# Reading the interface of a minibinder for RaiA

The target is the ribosome-associated translation inhibitor RaiA from Mycoplasma, or possibly one domain of it: MEFVTVNYSLNQTYNVHKNVFTQIVDKVASNFKKELRITEEIQANVIKGGEDIEFIIEIAIDKTGDASKIILDFSKAIEERVVDIINSKPSNIQIKLTRRF

The starting binder has 94 residues: MEPDIEYKGNSSNPELAKLARKGVELANQVLSSEDKDKKKEKAKQLIEIFKEVKKGEKPDDKEYKDVIEFLKRLIRLLRFLYPEFGEFLEEAFQ

Structure prediction before any mutation:
Amino acid sequence: MEFVTVNYSLNQTYNVHKNVFTQIVDKVASNFKKELRITEEIQANVIKGGEDIEFIIEIAIDKTGDASKIILDFSKAIEERVVDIINSKPSNIQIKLTRRF
Amino acid sequence: MEPDIEYKGNSSNPELAKLARKGVELANQVLSSEDKDKKKEKAKQLIEIFKEVKKGEKPDDKEYKDVIEFLKRLIRLLRFLYPEFGEFLEEAFQ
Repeated sequence: MEFVTVNYSLNQTYNVHKNVFTQIVDKVASNFKKELRITEEIQANVIKGGEDIEFIIEIAIDKTGDASKIILDFSKAIEERVVDIINSKPSNIQIKLTRRF
Repeated sequence: MEPDIEYKGNSSNPELAKLARKGVELANQVLSSEDKDKKKEKAKQLIEIFKEVKKGEKPDDKEYKDVIEFLKRLIRLLRFLYPEFGEFLEEAFQ
């Protein structure tokens, strides 16, 4: 499943490829470059038959950083950008902290 | 090569449908192009498409409003991904 289908109104739909969502996550992460680094390929998985997107993102966090706050802020930023394009919240943003740097 | 965004809308107005499809084509060219100058050129053309749709808007025409909102979403995405284009993309939101 490669595309999220967005039903904008009764007769208006568009499809958004999962690659757009990985670009969004990369751009959000670049705004957090002092706090976190993405350590593996971003998984943006189209679910619910194309109606939803979920994320699995592996990160490292700066050794002095507040991991709970950083993960929350990062997750919220991703959510806001996804809502901008598909008009709904992703059902799952799973952020895995694997190490500190 | 499959585009990043596909417009699947069905409009009773063929000129509006043509503008919506052109807008999506331009957004995809911004997303896929490797040349920054070509990206900027295509993003400017998308703004012109948006202005053309707004110029034709009638107050109670829901299809126009839907296409305007769709194109705004595309422009917001591009503004986020390419902040170096921000000032001319801002014109869409005045």

The site has two main parts. A target strand running from Q12 to H17 offers its backbone to the binder's first strand. Beside it, a helical surface that includes target V20, I24, K27, V28 and R81 faces the binder's third helix.

All structures here are modeled, and every verdict on binding is a prediction drawn from the modeled interface, not a measurement. Each mutant is made from, and compared with, the current lead, meaning the best design up to that point.

## Along the third helix

What follows from K62Q, early in the binder's third helix?

It is predicted to be tolerated, without a gain, so the starting design stays the current lead. K62 only grazes target S9, and glutamine has no lasting partner. That peripheral contact seems to matter little.

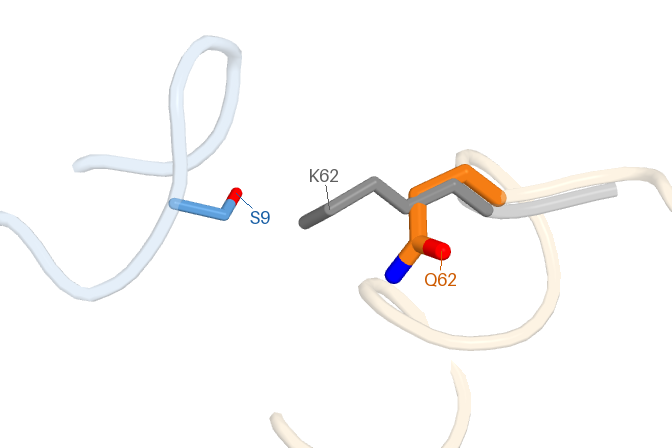
K62Q beside target S9, with the old side chain in gray, the new one in orange and the target in blue. Only one of the repeated predictions is pictured each time, with dashes for its possible hydrogen bonds; some don't hold up in repeat predictions, and the text doesn't count them.

Does L81I, at the other end of that helix, make a difference?

The mutant is a poorer predicted binder. L81 rests against target Q23 and K27, which isoleucine hardly reaches. Isoleucine branches closer to the backbone, so shape may matter here as well as hydrophobicity. Elsewhere, binder R73 gains a hydrogen bond to target N87, and binder N10 loses one to target Q12.

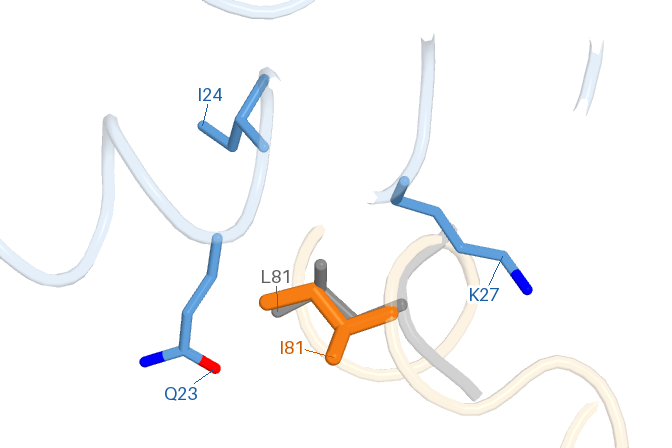
L81I with target Q23, I24 and K27.

How do R73A and L81A fare together on the same helix?

They are computed to be unfavorable. R73 lies against target Y8 and N87, whereas A73 only brushes the target. A81 replaces leucine's packing with a backbone hydrogen bond to target K27. New contacts from binder Y7 and V24 to target Y14 apparently do not make up for the lost side chains, though neither mutation can be blamed alone.

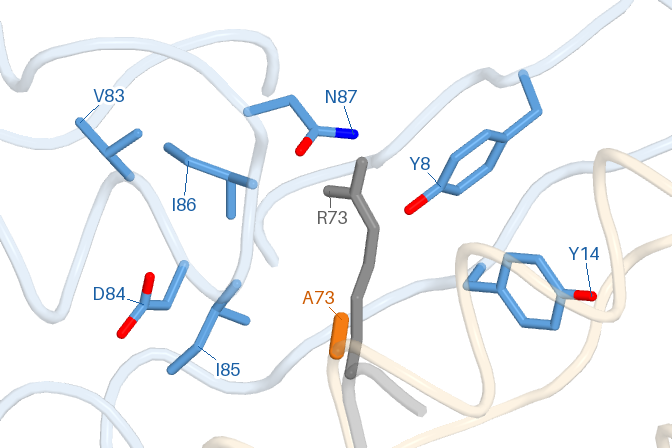
R73A among target Y8, Y14, D84, I85 and N87.

What about L77V, midway between those positions?

Predicted binding is about the same, and leucine stays. L77 meets target V20 and I24, while valine meets target I85 and binder L81 picks up I24. The hydrophobic patch probably stays covered either way.

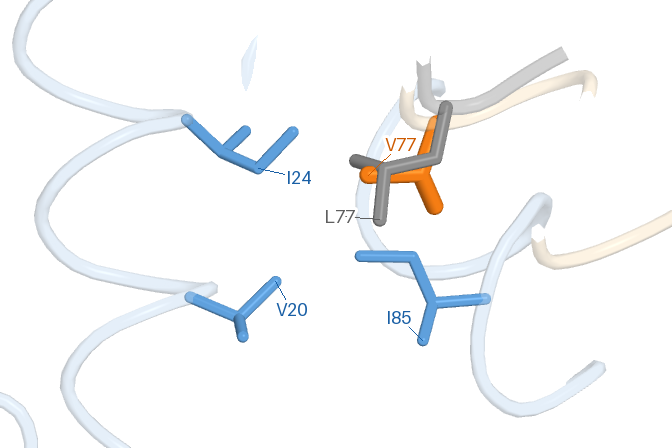
L77V facing target V20, I24 and I85.

## The paired strand and its surroundings

What does the charge reversal D4K do in the binder's first strand?

It gives a far better predicted binder, which becomes the current lead. Both residues pair through the backbone with target H17. Aspartate also presses on target V20, a contact lysine drops, and binder R73 now lies against target Y14. Taking a carboxylate away from a nonpolar side chain may spare the cost of stripping its water, but the contacts do not fully explain so large a gain.

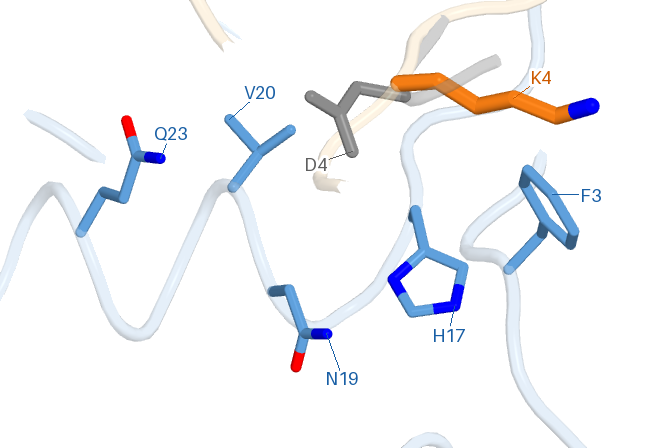
D4K with target F3, H17, N19, V20 and Q23.

Further along the strand, what is the effect of Y7F?

It is expected to hurt. In this background, either ring makes only glancing contact with target Y8, Q12, T13 and Y14, so the contacts give no clear reason. Y7 does hydrogen-bond to target Q12 in the starting design, which suggests a use for the hydroxyl that phenylalanine lacks.

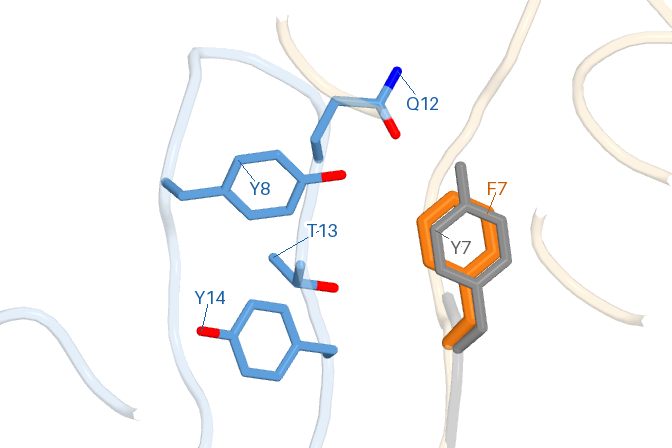
Y7F near target Y8, Q12, T13 and Y14.

And if Y7F comes with L74I in the third helix?

This mutant is also less likely to bind, by the model. Position 74 has no stable target contact with either side chain, F7 remains loosely engaged, and binder G9 loses its backbone pairing with target T13. Y7F may be enough to explain the result.

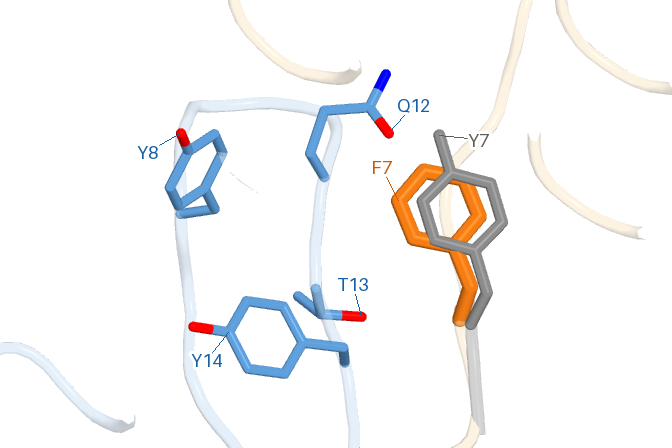
Y7F in the mutant with L74I, beside target Y8, Q12, T13 and Y14.

How does the binder respond to K39I in its second helix plus E63D in its third?

The pair is predicted to be damaging. Position 39 stays off the interface, and D63 just reaches target Q12, where glutamate had no regular partner. Binder N10 loses its backbone hydrogen bond to Q12, and binder R76 stops packing against target D84. These indirect losses could stem from either mutation.

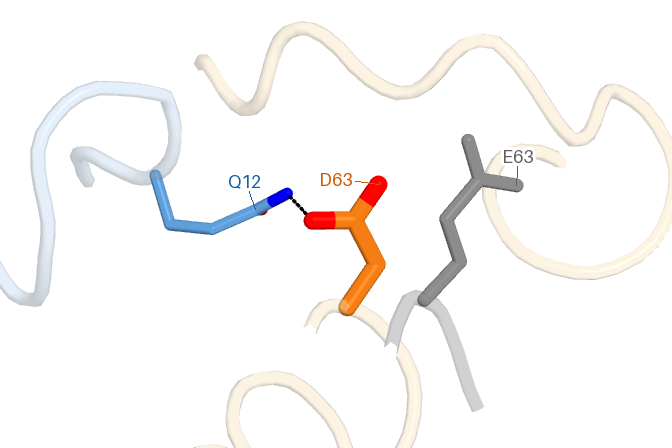
E63D next to target Q12.

## The flanking loops and the helices behind them

What happens when P3A, in the N-terminal loop, accompanies Y7F?

The result is a poorer predicted binder. Alanine settles against target N19 and V20, which proline did not engage. F7 still only skims the target, and binder D66 loses a backbone hydrogen bond to target Y8. Any benefit from A3 may be masked by Y7F.

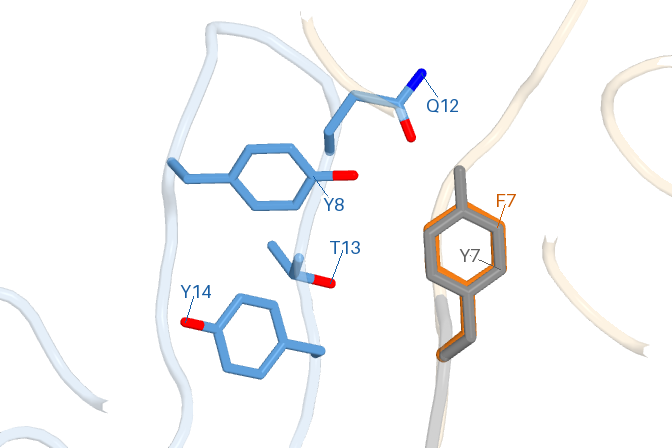
Y7F in the mutant with P3A, beside target Y8, Q12, T13 and Y14.

Do M1Q and S12I, in the loops at either end of the strand, shift the balance?

They are computed to be neutral and are not kept. Q1 turns a faint contact with target N19 into a backbone hydrogen bond, and I12, unlike serine, leans on target Q12. Losses may offset these gains: binder G9 unpairs from target T13, and binder D66 gives up its bond to target Y8 and its packing against Q12.

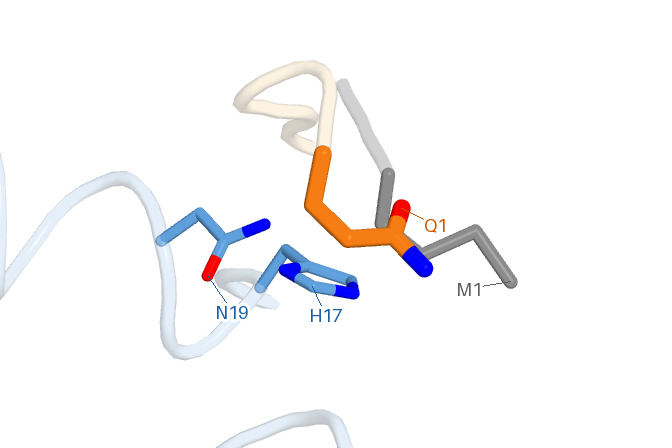
M1Q with target H17 and N19.

What if P3A is paired with I47L in the second helix?

This combination is predicted to be advantageous, and both mutations join D4K in the current lead. A3 again gains target N19 and V20, and binder I5 now nestles against target Y14. Position 47 has no persistent target contact before or after. Replacing a rigid proline may let the strand sit closer, but I47L could also contribute through the fold.

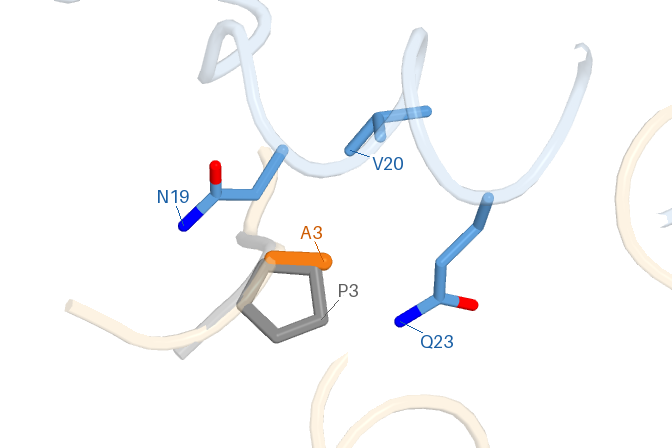
P3A beside target N19, V20 and Q23.

Does A43I, also in the second helix, matter?

It is computed to be unfavorable. Neither residue holds a contact with the target, so the interface offers no explanation. The larger, branched side chain might disturb the binder's own packing.

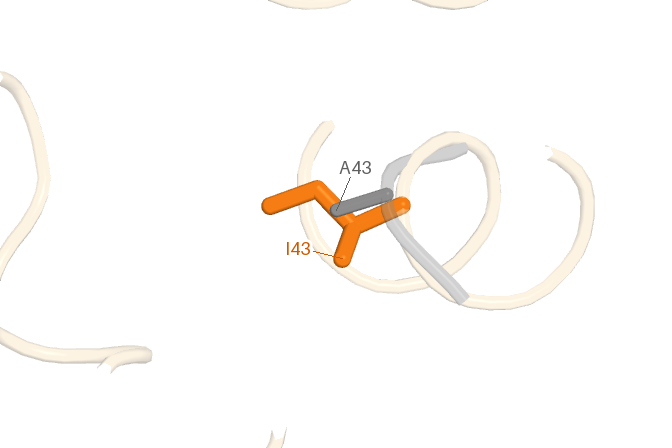
A43I, with no target residue near enough to draw.

How do the loop mutation S12I and the helix mutation E63D behave together?

They are expected to help, and both enter the current lead. Neither original residue has a regular target partner. Now I12 lies against target Q12, while D63 hydrogen-bonds to target N11 and makes a backbone hydrogen bond with Q12. Binder Y7, N10 and D66 gain contacts nearby, although N10 loses its bond to Q12 and the hold on target T13 loosens.

Neither mutation brought a gain in its earlier pairing. They may cooperate around target N11 and Q12, though their partners and the background have also changed.

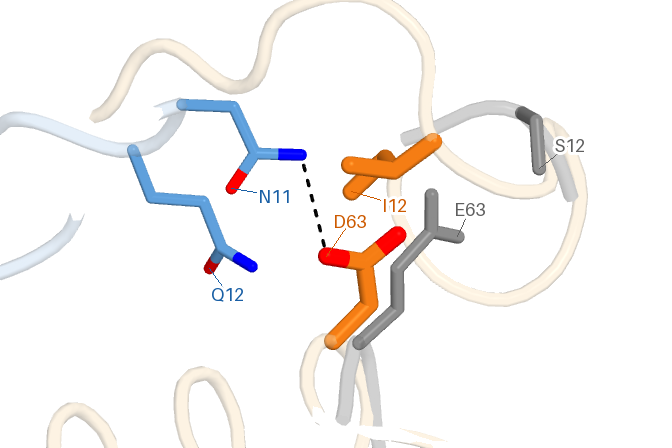
E63D and S12I around target N11 and Q12.

## Where the strand meets the third helix

What comes of G9N in the strand with V67N in the helix?

The mutant is far less likely to bind, by the model. N9 hydrogen-bonds to target Q12, which glycine only grazed, and N67 stays as marginal to the interface as valine was. However, binder I12 comes away from Q12, and binder N10 and D63 lose hydrogen bonds to target N11. Added bulk at position 9, added polarity at 67, or both may upset this cluster.

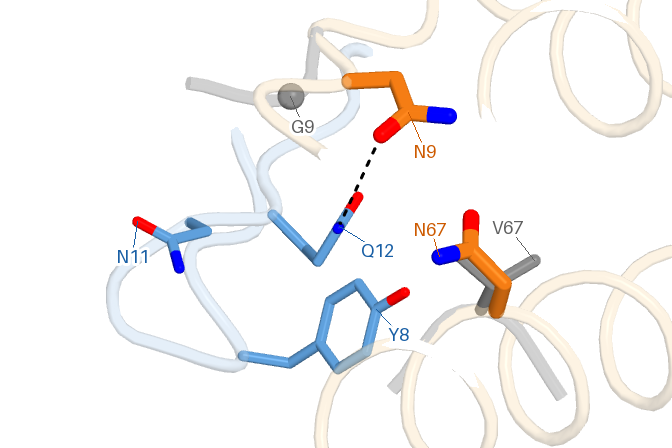
G9N and V67N with target Y8, N11 and Q12.

Suppose V67N comes instead with the strand mutation I5Y?

That is predicted to be severely damaging. I5 sits against target Y14 and V16, whereas Y5 ends up loosely beside target N11, Q12 and T13, suggesting a displaced strand. N67 hydrogen-bonds to Q12, but the binder's N-terminal loop loses contacts with target H17 and N19. Tyrosine may be too bulky here, though its effect is not isolated.

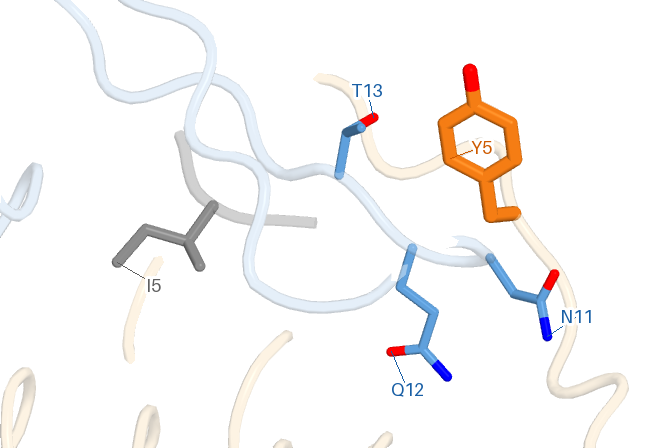
I5Y near target N11, Q12 and T13, with the old binder laid onto the new pose.

## Facing the target's helices

How does the third helix take V67T together with F80M?

The mutant is a much poorer predicted binder. The F80 ring spans target I24, K27, V28 and R81, while methionine keeps only I24 and R81. T67 gains a hydrogen bond to target Q12, but binder N10 and D66 lose backbone hydrogen bonds. Losing the broad ring is a plausible cost. So is polarity at 67, since every mutant with it fares badly, always alongside another mutation.

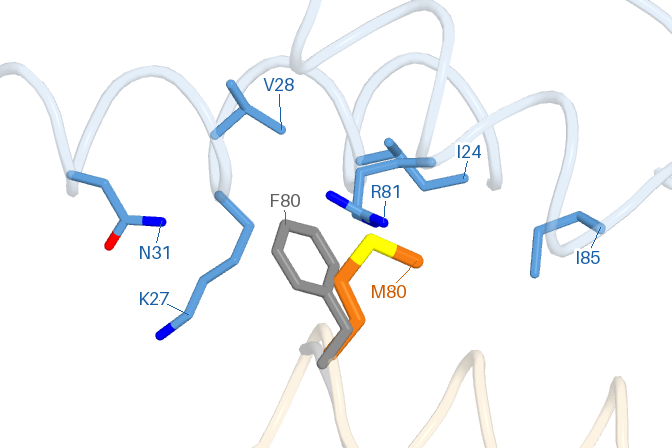
F80M among target I24, K27, V28, N31, R81 and I85.

What do E2D in the N-terminal loop and L81E in the third helix bring?

They are expected to hurt. Position 2 touches target H17 and N19 lightly either way. E81 keeps leucine's packing against target Q23 and K27 and adds a hydrogen bond to Q23, while binder I12 loses target Q12. The local contacts alone do not explain the decline, but partly burying a carboxylate may cost more than the bond returns.

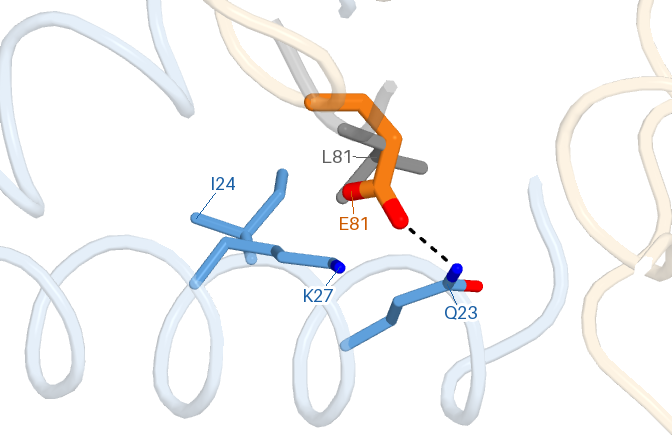
L81E facing target Q23, I24 and K27.

What is the effect of P83A, at the start of the fourth helix?

The model makes this mutant less likely to bind. Proline's ring rests on target K27, which alanine scarcely meets. Small gains at binder M1 and R73 do not appear to compensate, and proline's rigidity may also help position the neighboring residues.

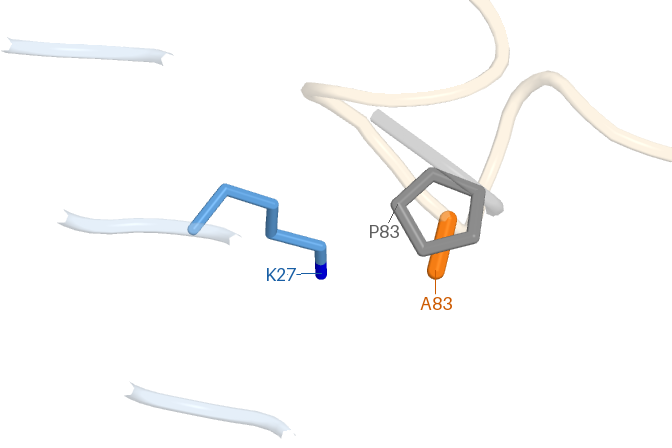
P83A beside target K27.

How do A3V in the N-terminal loop and L77R in the third helix fare?

They are computed to be highly unfavorable. In the current lead, A3 meets target N19 and V20, and L77 covers target V20, I24 and I85. The mutant cannot be placed reliably on the target, so its contacts are unknown. A charge on that hydrophobic patch is a likely cause, consistent with nonpolar valine being tolerated at 77, but A3V may share responsibility.

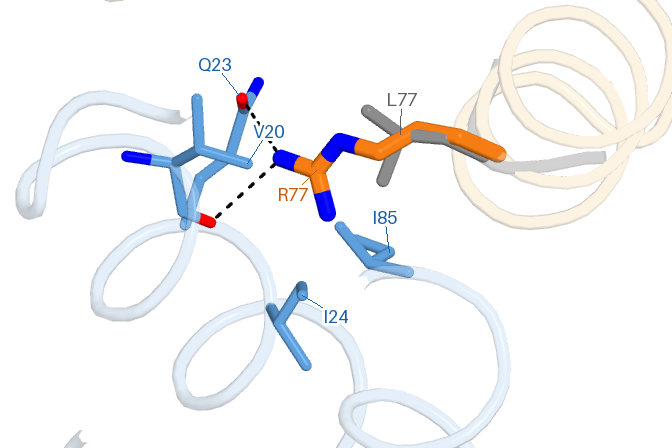
L77R with target V20, Q23, I24 and I85.

## The whole interface

The best design carries P3A, D4K, S12I, I47L and E63D, and is a far better predicted binder than the start, with a confidently modeled interface: MEAKIEYKGNSINPELAKLARKGVELANQVLSSEDKDKKKEKAKQLLEIFKEVKKGEKPDDKDYKDVIEFLKRLIRLLRFLYPEFGEFLEEAFQ

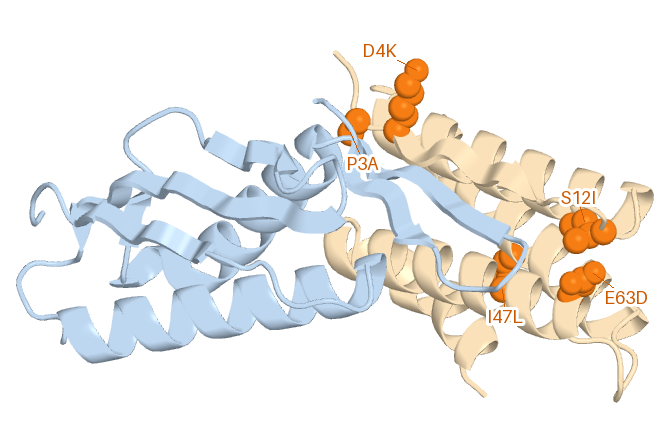
The final complex, with the target in pale blue, the binder in pale orange and side chains that differ from the start as orange spheres.

The predictions favor a binder that pairs its backbone with target H17, N15, T13 and N11 through positions 4, 6, 8 and 10. Lysine in place of aspartate at 4 is the clearest single gain. Isoleucine at 5 covers target Y14 and V16, and tyrosine is preferred to phenylalanine at 7. A small alanine at 3 is favored together with L47, and isoleucine at 12 together with aspartate at 63, where they flank target N11 and Q12.

On the helical side, the favored design engages target Y8, S9, Y14 and D84 through D66, F70, R73 and R76, with R76 forming a salt bridge to D84. It covers the surface around target I24 and K27 with an aliphatic residue at 77, an aromatic ring at 80, leucine at 81 and proline at 83.

The predictions argue against reshaping L81, replacing P83 with alanine or enlarging A43. With less certainty, because the mutations came in pairs, they also disfavor charge at 77, polarity at 67 and extra bulk at 5 or 9. An added hydrogen bond is generally not favored when established packing is lost along with it.